# Swaps in an antibody Fv against a DUF7674 protein

The target was a DUF7674 domain-containing protein from Rhodobacterales. The site was a mostly helical surface formed by two stretches of its chain, with both acidic and basic side chains on display.

Target sequence: MLTQFTLLDDLRATCPDFAPQIDAFVALYGPRPDLPLYLLMGDLVVTCSQRLAAGHEDGVQRLFDQIERWIATGDRYVHDLAIAGFLEDAQNANLHRGTAPADFLRFLGPRSARSWQHVQAFWTRGMPIPRE

Starting Fv: VH: EVQLQESGPSLVKPSQTLSLTCSVTGDSITSDDWSWIRKFPGNKLEYMGYISFSGSTNYHPSLKSRISITRDTSKNQHYLQLSSVTTEDTATYYCANGDLDYWGEGTLVTVSA VL: DIVLTQSPATLSVTPGDSVSLSCRASQSISILLHWYQQKSHESPRLLIKYVDVRESGIPSRFSGSGSGTDFTLSINSVETEDFGMYFCQQDRFNPTTFGGGTKLEIK

In silico complex, binder last:
């Protein structure tokens, strides 16, 4: 099961385009067991936006595929990080560099798309984000 | 644990509307998306569509003109309606959650004159 | 629609054999490929999600591999309870589609 302690090694392996960014993050904040992974999620959103604006979609798609996997198969921490960390930041227009939040929609898998909708509903209608 | 059970008539005449109910226990239907899937004779599975946690729907394009998925949150049930049926709609109908990890037992619906 | 082609259609084996079931997608579906088992008179049961993640309660003799267009379900040392139909399913592209199935039967 994917946990907050195995996540970065898994992400390096599955998303090699982002490995240098992850290494720089670890060099800045660690090593330590309580790395501020929510900050990293925002950094990854900015990078996804920059890559998409430059026409480099394959790495963006790979990262979104992992977010889908985190929601579906990660522990509680990883599940919440994917939704309240990554997807919430991806909806923040201030983190986009030449893109808009809607430009990410085509990269969402089905679980991510439902969670994206829940995050929007939470902010606009007060509906709870599903999951125990 | 979440449990799903299909109910409805097992025989429907051509041109009529097939109507099925999925009863959900063990969780609120507002906590997930809910799907309908059918299995034709010959073991072919077809995903028909779903109703989301918020009540919006998504349908297989080939069925969009004939299908309606609705819900009643007070009864914790969701419903399939398929209009203008033909013998080609004969299948076992399953309800499931959005991730397709909880399935009902299935109900055989035969469309015959 | 994404066509998932499963092969072989039927696989006849003796308990204890190890087997591989193939699923091939008509275009890349990345890692959004899932495997189901359906025994006679039962509902489909999710075995493996996202290519290689076993669902809770699924024995370790089941494993999955692949990415893109070519995927494999492996069963190491088939047991008598494993006989039945196996389906792959993709949800990368709408509509969600299923493969035609592989029947695993006793020889």
């Amino acid at each position: 099961m994917l946990t907050q302690f195995t996540l970065l090694d898994d992400l390096r392996a599955t998303c090699p385009d982002f490995a240098p960014q992850i290494d720089a993050f670890v060099a800045l904040y660690g090593p330590r067991p309580d790395l501020p992974l929510y900050l990293l999620m925002g950094d990854l959103v900015v990078t996804c936006s920059q890559r998409l604006a430059a026409g480099h979609e394959d790495g963006v798609q790979r990262l979104f595929d992992q977010i889908e996997r985190w929601i579906a198969t990660g522990d509680r921490y990883v599940h919440d990080l994917a939704i309240a960390g990554f997807l919430e930041d991806a909806q923040n227009a201030n983190l986009h560099r030449g893109t808009a939040p809607a430009d990410f929609l085509r990269f969402l898998g089905p679980r991510s798309a439902r969670s994206w909708q829940h995050v929007q509903a939470f902010w606009t209608r007060g509906m709870p984000i599903p999951r125990e | 644990e979440v449990q799903l059970q299909e109910s409805g008539p097992s025989l429907v005449k051509p041109s009529q509307t097939l109507s099925l109910t999925c009863s959900v226990t063990g969780d609120s239907i507002t906590s997930d998306d809910w799907s309908w899937i059918r299995k034709f004779p010959g073991n072919k599975l077809e995903y028909m569509g779903y109703i989301s946690f918020s009540g919006s729907t998504n349908y297989h394009p080939s069925l969009k003109s004939r299908i309606s998925i609705t819900r009643d949150t007070s009864k914790n049930q969701h419903y399939l309606q398929l209009s203008s049926v033909t013998t080609e709609d004969t299948a076992t109908y399953y309800c499931a959650n959005g991730d397709l990890d909880y399935w009902g037992e299935g109900t055989l619906v035969t469309v015959s004159a | 629609d994404i066509v998932l082609t499963q092969s072989p259609a039927t696989l006849s084996v003796t308990p204890g054999d190890s087997v591989s079931l193939s699923c091939r997608a008509s275009q890349s579906i990345s890692i959004l490929l899932h495997w189901y088992q359906q025994k006679s008179h039962e509902s489909p049961r999710l075995l493996i999600k996202y290519v290689d993640v076993r669902e809770s309660g699924i024995p370790s003799r089941f494993s999955g591999s692949g990415s893109g267009t070519d995927f494999t379900l492996s069963i190491n040392s088939v047991e008598t309870e494993d006989f039945g139909m196996y389906f792959c399913q993709q949800d990368r592209f709408n509509p969600t589609t299923f493969g035609g199935g592989t029947k695993l039967e006793i020889k």

Every structure here, and every gain, loss or lack of change, was computed rather than measured. Binder residues carry H: or L: for the heavy or light chain, target residues have no prefix, and numbering runs sequentially along each chain.

In the starting model, the light chain lay across Asp65, Glu68, Arg69, Ala72 and Thr73. The heavy chain met Arg111 and Arg114 with aspartates and set H:Phe53 against Gln117, His118 and Met127. Each design was built on and compared with the reference, meaning the best design so far.

## H:serine 31 to threonine

H:Ser31, in CDR-H1, had no lasting contact with the target. Swapping it for threonine was predicted to leave binding about the same, and the starting Fv remained the reference. Threonine made no stable contact either, so its extra methyl group probably had nothing to act on.

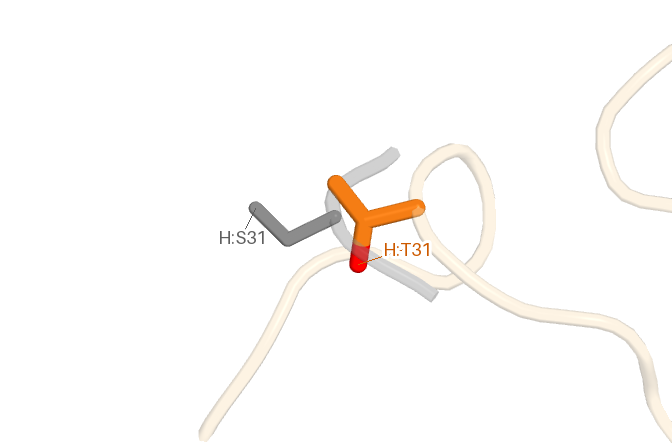
H:serine 31 to threonine, with the old side chain gray and the new one orange; target residues, blue in the close-ups, were too distant to draw here. Here and below, any dashes link polar atoms that lie close in one sampled model; a bond that most other predictions lack is treated as absent in the text.

## H:glycine 98 to proline

In CDR-H3, H:Gly98 only grazed Arg114. Predicted binding was essentially unchanged with proline, and the swap was not kept. The ring did rest against Arg114, so there seemed to be room for it, but the added contact brought no evident benefit.

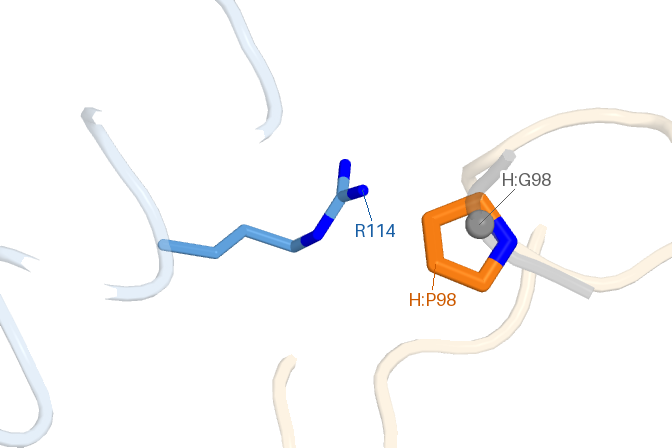
H:glycine 98 to proline, beside Arg114.

## H:serine 56 to glutamine and L:isoleucine 31 to leucine

H:Ser56 in CDR-H2 had no regular partner, while L:Ile31 in CDR-L1 lay against Asp65 and Arg69. Together these swaps were predicted to impair binding severely, and both were dropped. The Fv could no longer be placed reliably on the target. Leucine branches farther from the backbone than isoleucine and may have fitted the helix less well, though the glutamine could also have contributed.

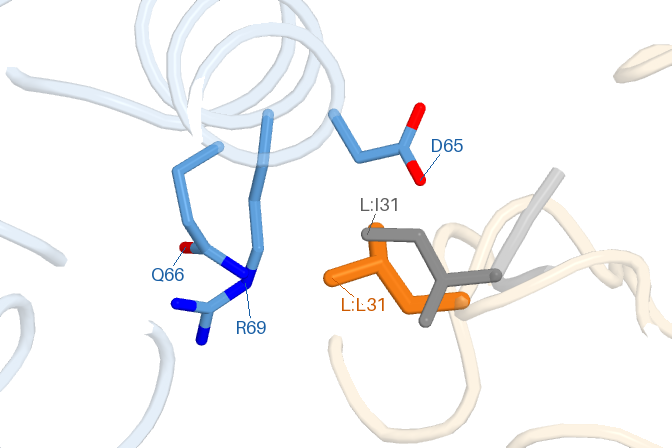
L:isoleucine 31 to leucine, with Asp65, Gln66 and Arg69.

## H:serine 52 to threonine and L:isoleucine 31 to tyrosine

This design changed the same isoleucine over Asp65 and Arg69, along with H:Ser52, a CDR-H2 residue without a persistent contact. The pair was predicted to impair binding greatly, so the reference stood. No dependable arrangement of the complex emerged. A tyrosine ring might have been too bulky for the isoleucine's place, but its effect could not be separated from the threonine's.

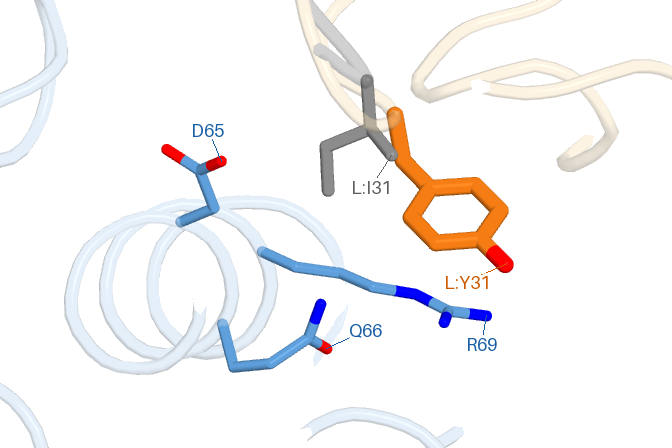
L:isoleucine 31 to tyrosine, near Asp65, Gln66 and Arg69.

## H:glycine 98 to tyrosine and L:leucine 32 to lysine

Both original residues made only glancing contact, H:Gly98 with Arg114 and L:Leu32, in CDR-L1, with Asp65, Gly109 and Pro110. The combination was predicted to impair binding sharply and was discarded. The complex was too uncertain for contacts to be read. Crowding by tyrosine and partial burial of the lysine's charge were both plausible causes.

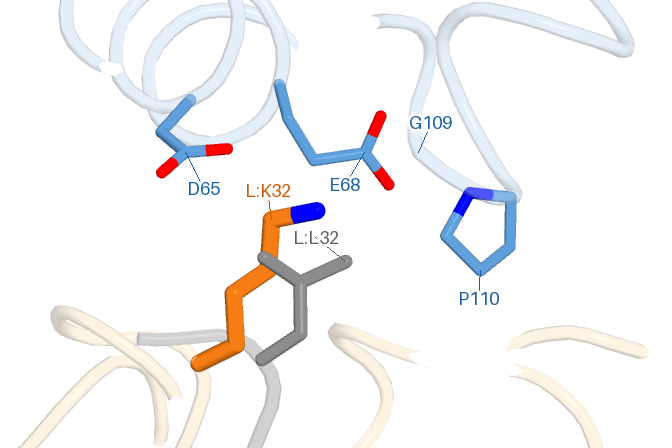
L:leucine 32 to lysine, among Asp65, Glu68, Gly109 and Pro110.

## L:valine 53 to serine

L:Val53, in CDR-L2, sat against Thr73. Serine there was predicted to improve binding, and this design became the reference. L:Ser53 still leaned on Thr73, so the contacts alone did not explain the gain. A small polar side chain may simply have suited the neighbourhood of a threonine hydroxyl better than valine did.

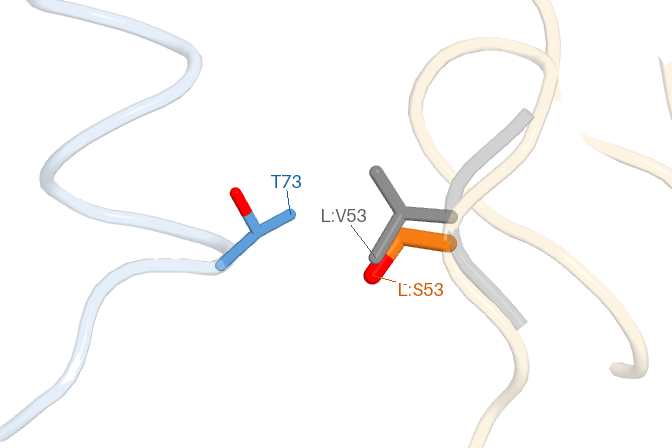
L:valine 53 to serine, next to Thr73.

## H:aspartate 33 to asparagine

H:Asp33 in CDR-H1 lay against Arg114 and formed a salt bridge with it. The swap to asparagine was predicted to impair binding and was not carried forward. The salt bridge vanished, leaving only a faint touch on Arg114. Since asparagine has nearly the same shape as aspartate, the negative charge was very likely what mattered.

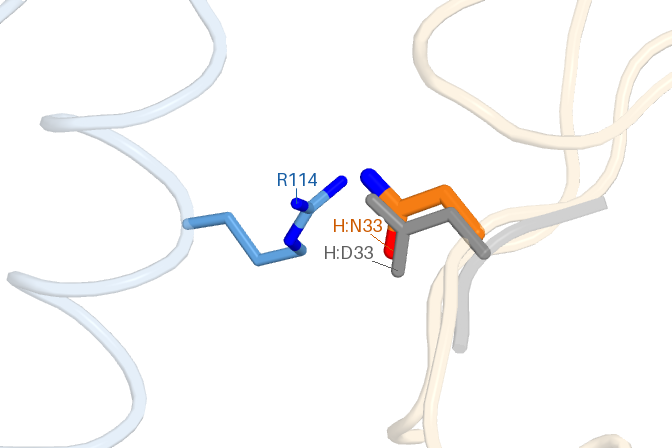
H:aspartate 33 to asparagine, with Arg114.

## L:arginine 92 to threonine

From CDR-L3, L:Arg92 made a hydrogen bond to Gln61. Threonine was predicted to impair binding severely, and the arginine stayed. This swap alone was enough to leave the Fv without a trustworthy placement. Threonine was probably too short to reach Gln61, and losing a positive charge near Asp65 may have added to the cost.

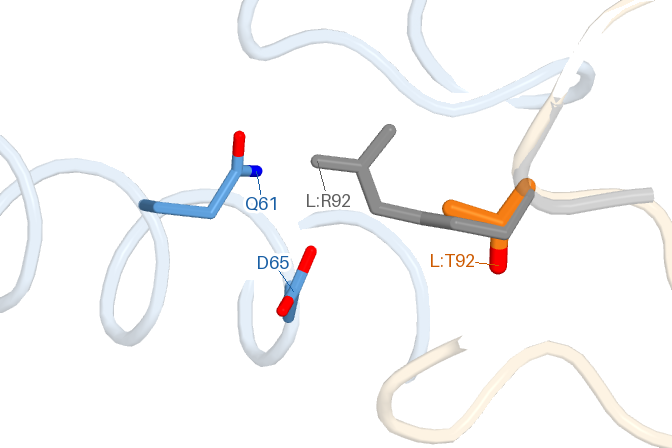
L:arginine 92 to threonine, overlaid on the reference pose, with Gln61 and Asp65.

## H:serine 31 to threonine and L:serine 30 to glycine

H:Ser31 still lacked a firm contact, whereas L:Ser30 in CDR-L1 hydrogen-bonded to Asp65. These swaps together were predicted to improve binding, and both passed into the new reference. H:Thr31 just brushed His118, and L:Gly30 gave up the hydrogen bond for a light touch on Asp65, which hardly accounted for a gain. Glycine may have let the loop relax, but although the threonine had been neutral in the starting Fv, neither swap was tested alone in this background.

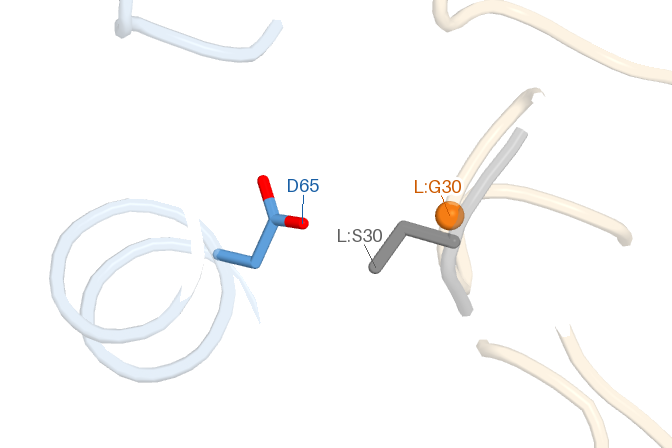
L:serine 30 to glycine, beside Asp65.

## H:threonine 31 to asparagine and L:arginine 92 to glutamine

In the reference, H:Thr31 skimmed His118 and L:Arg92 kept its hydrogen bond to Gln61. Replacing both was predicted to impair binding greatly, and neither swap survived. The model gave no settled binding position. Glutamine can form hydrogen bonds but lacks arginine's reach and charge, which made it the likelier cause given the earlier threonine result at L:92.

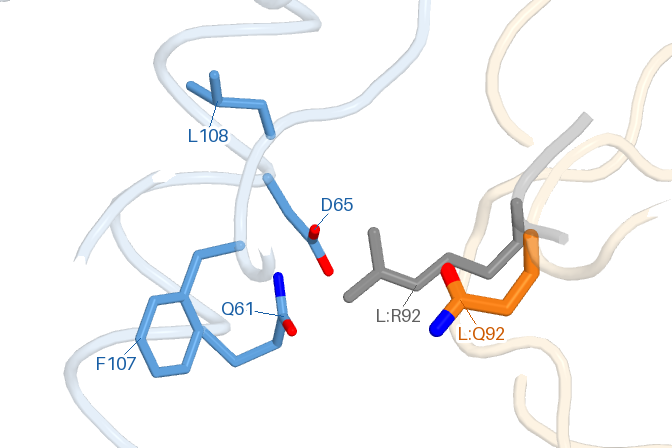
L:arginine 92 to glutamine, superposed on the reference pose, with Gln61, Asp65, Phe107 and Leu108.

## H:phenylalanine 53 to alanine and L:arginine 92 to serine

The ring of H:Phe53, in CDR-H2, covered Arg114, Gln117 and His118, while L:Arg92 bonded to Gln61. Shortening both was predicted to impair binding by a wide margin, so the reference held. Once more the Fv had no reliable orientation. Alanine would have removed a broad packing surface, but losing the arginine might have sufficed, leaving the ring's own worth unresolved.

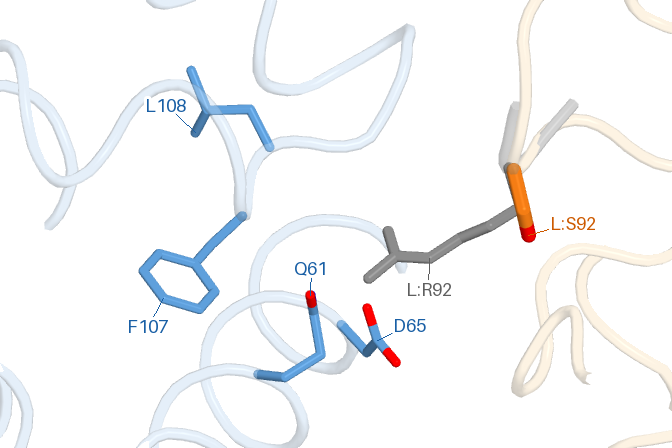
L:arginine 92 to serine, placed on the reference pose, with Gln61, Asp65, Phe107 and Leu108.

## L:tyrosine 50 to methionine

L:Tyr50 in CDR-L2 hydrogen-bonded to Glu68 and lay over Glu68, Arg69 and Ala72. Methionine was predicted to improve binding and was adopted into the reference. The hydrogen bond was lost, but L:Met50 kept that packing and extended it to Thr73, while L:Leu32 settled against Glu68. A flexible, nonpolar side chain probably followed the helix surface more closely than the rigid ring had.

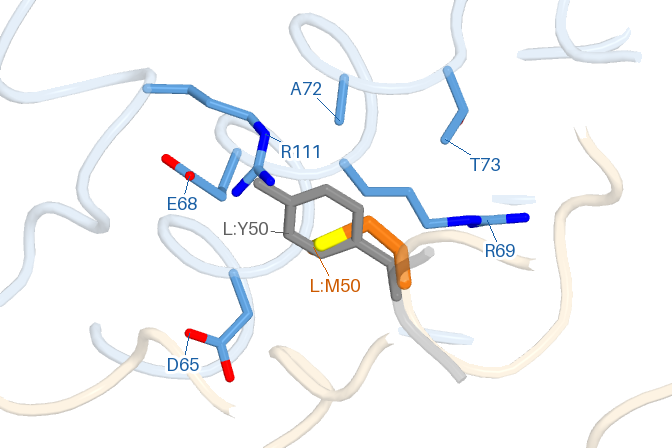
L:tyrosine 50 to methionine, with Asp65, Glu68, Arg69, Ala72, Thr73 and Arg111.

## L:leucine 32 to phenylalanine

L:Leu32 now rested on Glu68. Enlarging it to phenylalanine made little difference to predicted binding, and leucine was retained. The ring spread across Asp65, Glu68, Gly109 and Pro110. Apparently the position could accept a larger hydrophobic residue, though touching more of the target did not translate into an advantage.

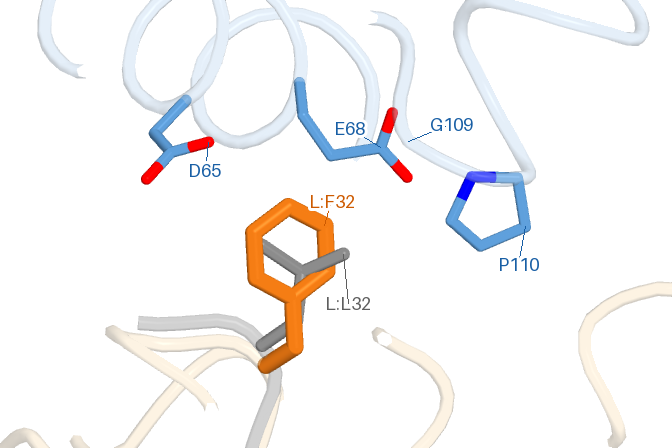
L:leucine 32 to phenylalanine, among Asp65, Glu68, Gly109 and Pro110.

## H:threonine 31 to methionine and L:methionine 50 to lysine

H:Thr31 scarcely reached His118, whereas L:Met50 lay along Glu68, Arg69, Ala72 and Thr73. The two swaps were predicted to impair binding severely and were set aside. No credible docking arrangement remained. Lysine might have paired with Glu68, but it would also have put a charge into a packed spot near Arg69 and Arg111. That seemed the likelier trouble, although the heavy-chain swap could not be excluded.

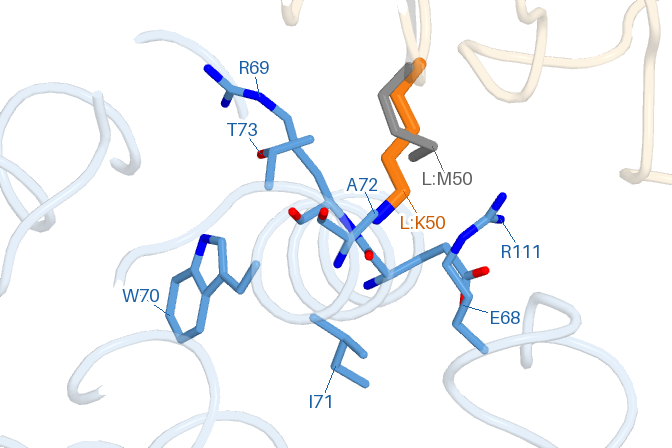
L:methionine 50 to lysine, overlaid on the reference pose, with Glu68 through Thr73 and Arg111.

## L:glycine 30 to serine

This swap restored the original serine where L:Gly30 lightly touched Asp65. Binding was predicted to stay about level, so glycine remained. The hydrogen bond to Asp65 returned, and L:Leu32 gained contact with Pro110. That bond therefore seemed dispensable, and the earlier paired gain could not safely be assigned to glycine alone.

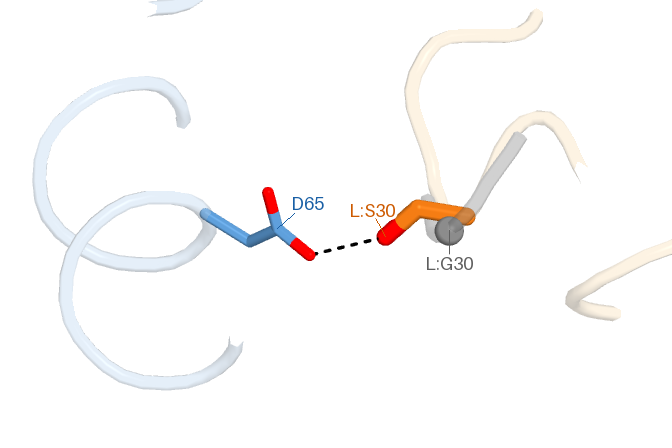
L:glycine 30 to serine, next to Asp65.

## L:isoleucine 31 to glutamine

L:Ile31, still against Asp65 and Arg69, was this time changed by itself. Glutamine was predicted to impair binding greatly and was not kept. It only grazed Arg69, which instead formed a salt bridge with L:Asp52 and a hydrogen bond with the backbone of L:Met50. H:Phe53 also lost its packing against Arg114. The new polar contacts apparently could not replace isoleucine's fit, and the earlier leucine and tyrosine designs were consistent with a need for its particular shape.

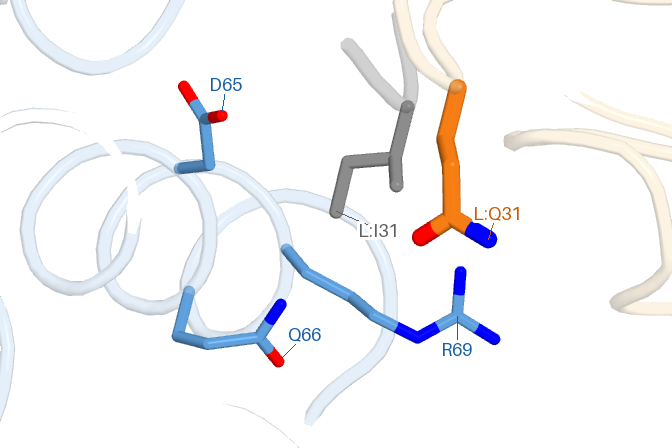
L:isoleucine 31 to glutamine, with Asp65, Gln66 and Arg69.

## The final design and what the target wanted

The best design was the one that introduced L:tyrosine 50 to methionine, on top of L:valine 53 to serine, H:serine 31 to threonine and L:serine 30 to glycine. Together these swaps were predicted to improve binding greatly over the start, and the interface was modelled with confidence.

Final Fv: VH: EVQLQESGPSLVKPSQTLSLTCSVTGDSITTDDWSWIRKFPGNKLEYMGYISFSGSTNYHPSLKSRISITRDTSKNQHYLQLSSVTTEDTATYYCANGDLDYWGEGTLVTVSA VL: DIVLTQSPATLSVTPGDSVSLSCRASQSIGILLHWYQQKSHESPRLLIKMVDSRESGIPSRFSGSGSGTDFTLSINSVETEDFGMYFCQQDRFNPTTFGGGTKLEIK

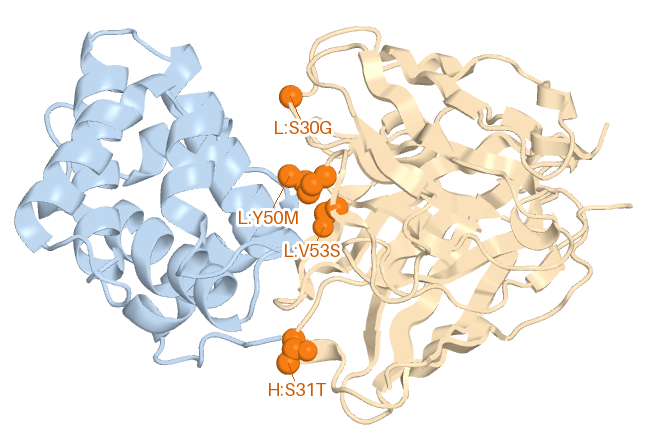
The whole final complex, with the target pale blue, the binder pale orange and the side chains that differ from the start as orange spheres.

The predictions favored acidic side chains facing Arg111 and Arg114. H:Asp32 and H:Asp33 paired with Arg114, L:Asp91 with Arg111, and H:Asp99 with both, though only H:Asp33 was tested. H:Phe53 supplied aromatic packing alongside them.

Along the helix from Asp65 to Thr73, they favored close fit: isoleucine at L:31, flexible nonpolar methionine at L:50, small serine at L:53, and leucine or phenylalanine at L:32. The framework residue L:Lys49 hydrogen-bonded to the Ala72 backbone. They also favored arginine at L:92, since every design lacking it fared far worse, even though its Gln61 bond was not among the final model's main contacts.

Serine or glycine served at L:30, and glycine or proline at H:98. The swaps to avoid, by these predictions, were neutralizing H:Asp33 and replacing L:Ile31 or L:Arg92. Lysine at L:32 or L:50 also looked unfavorable, although each was seen only alongside another swap.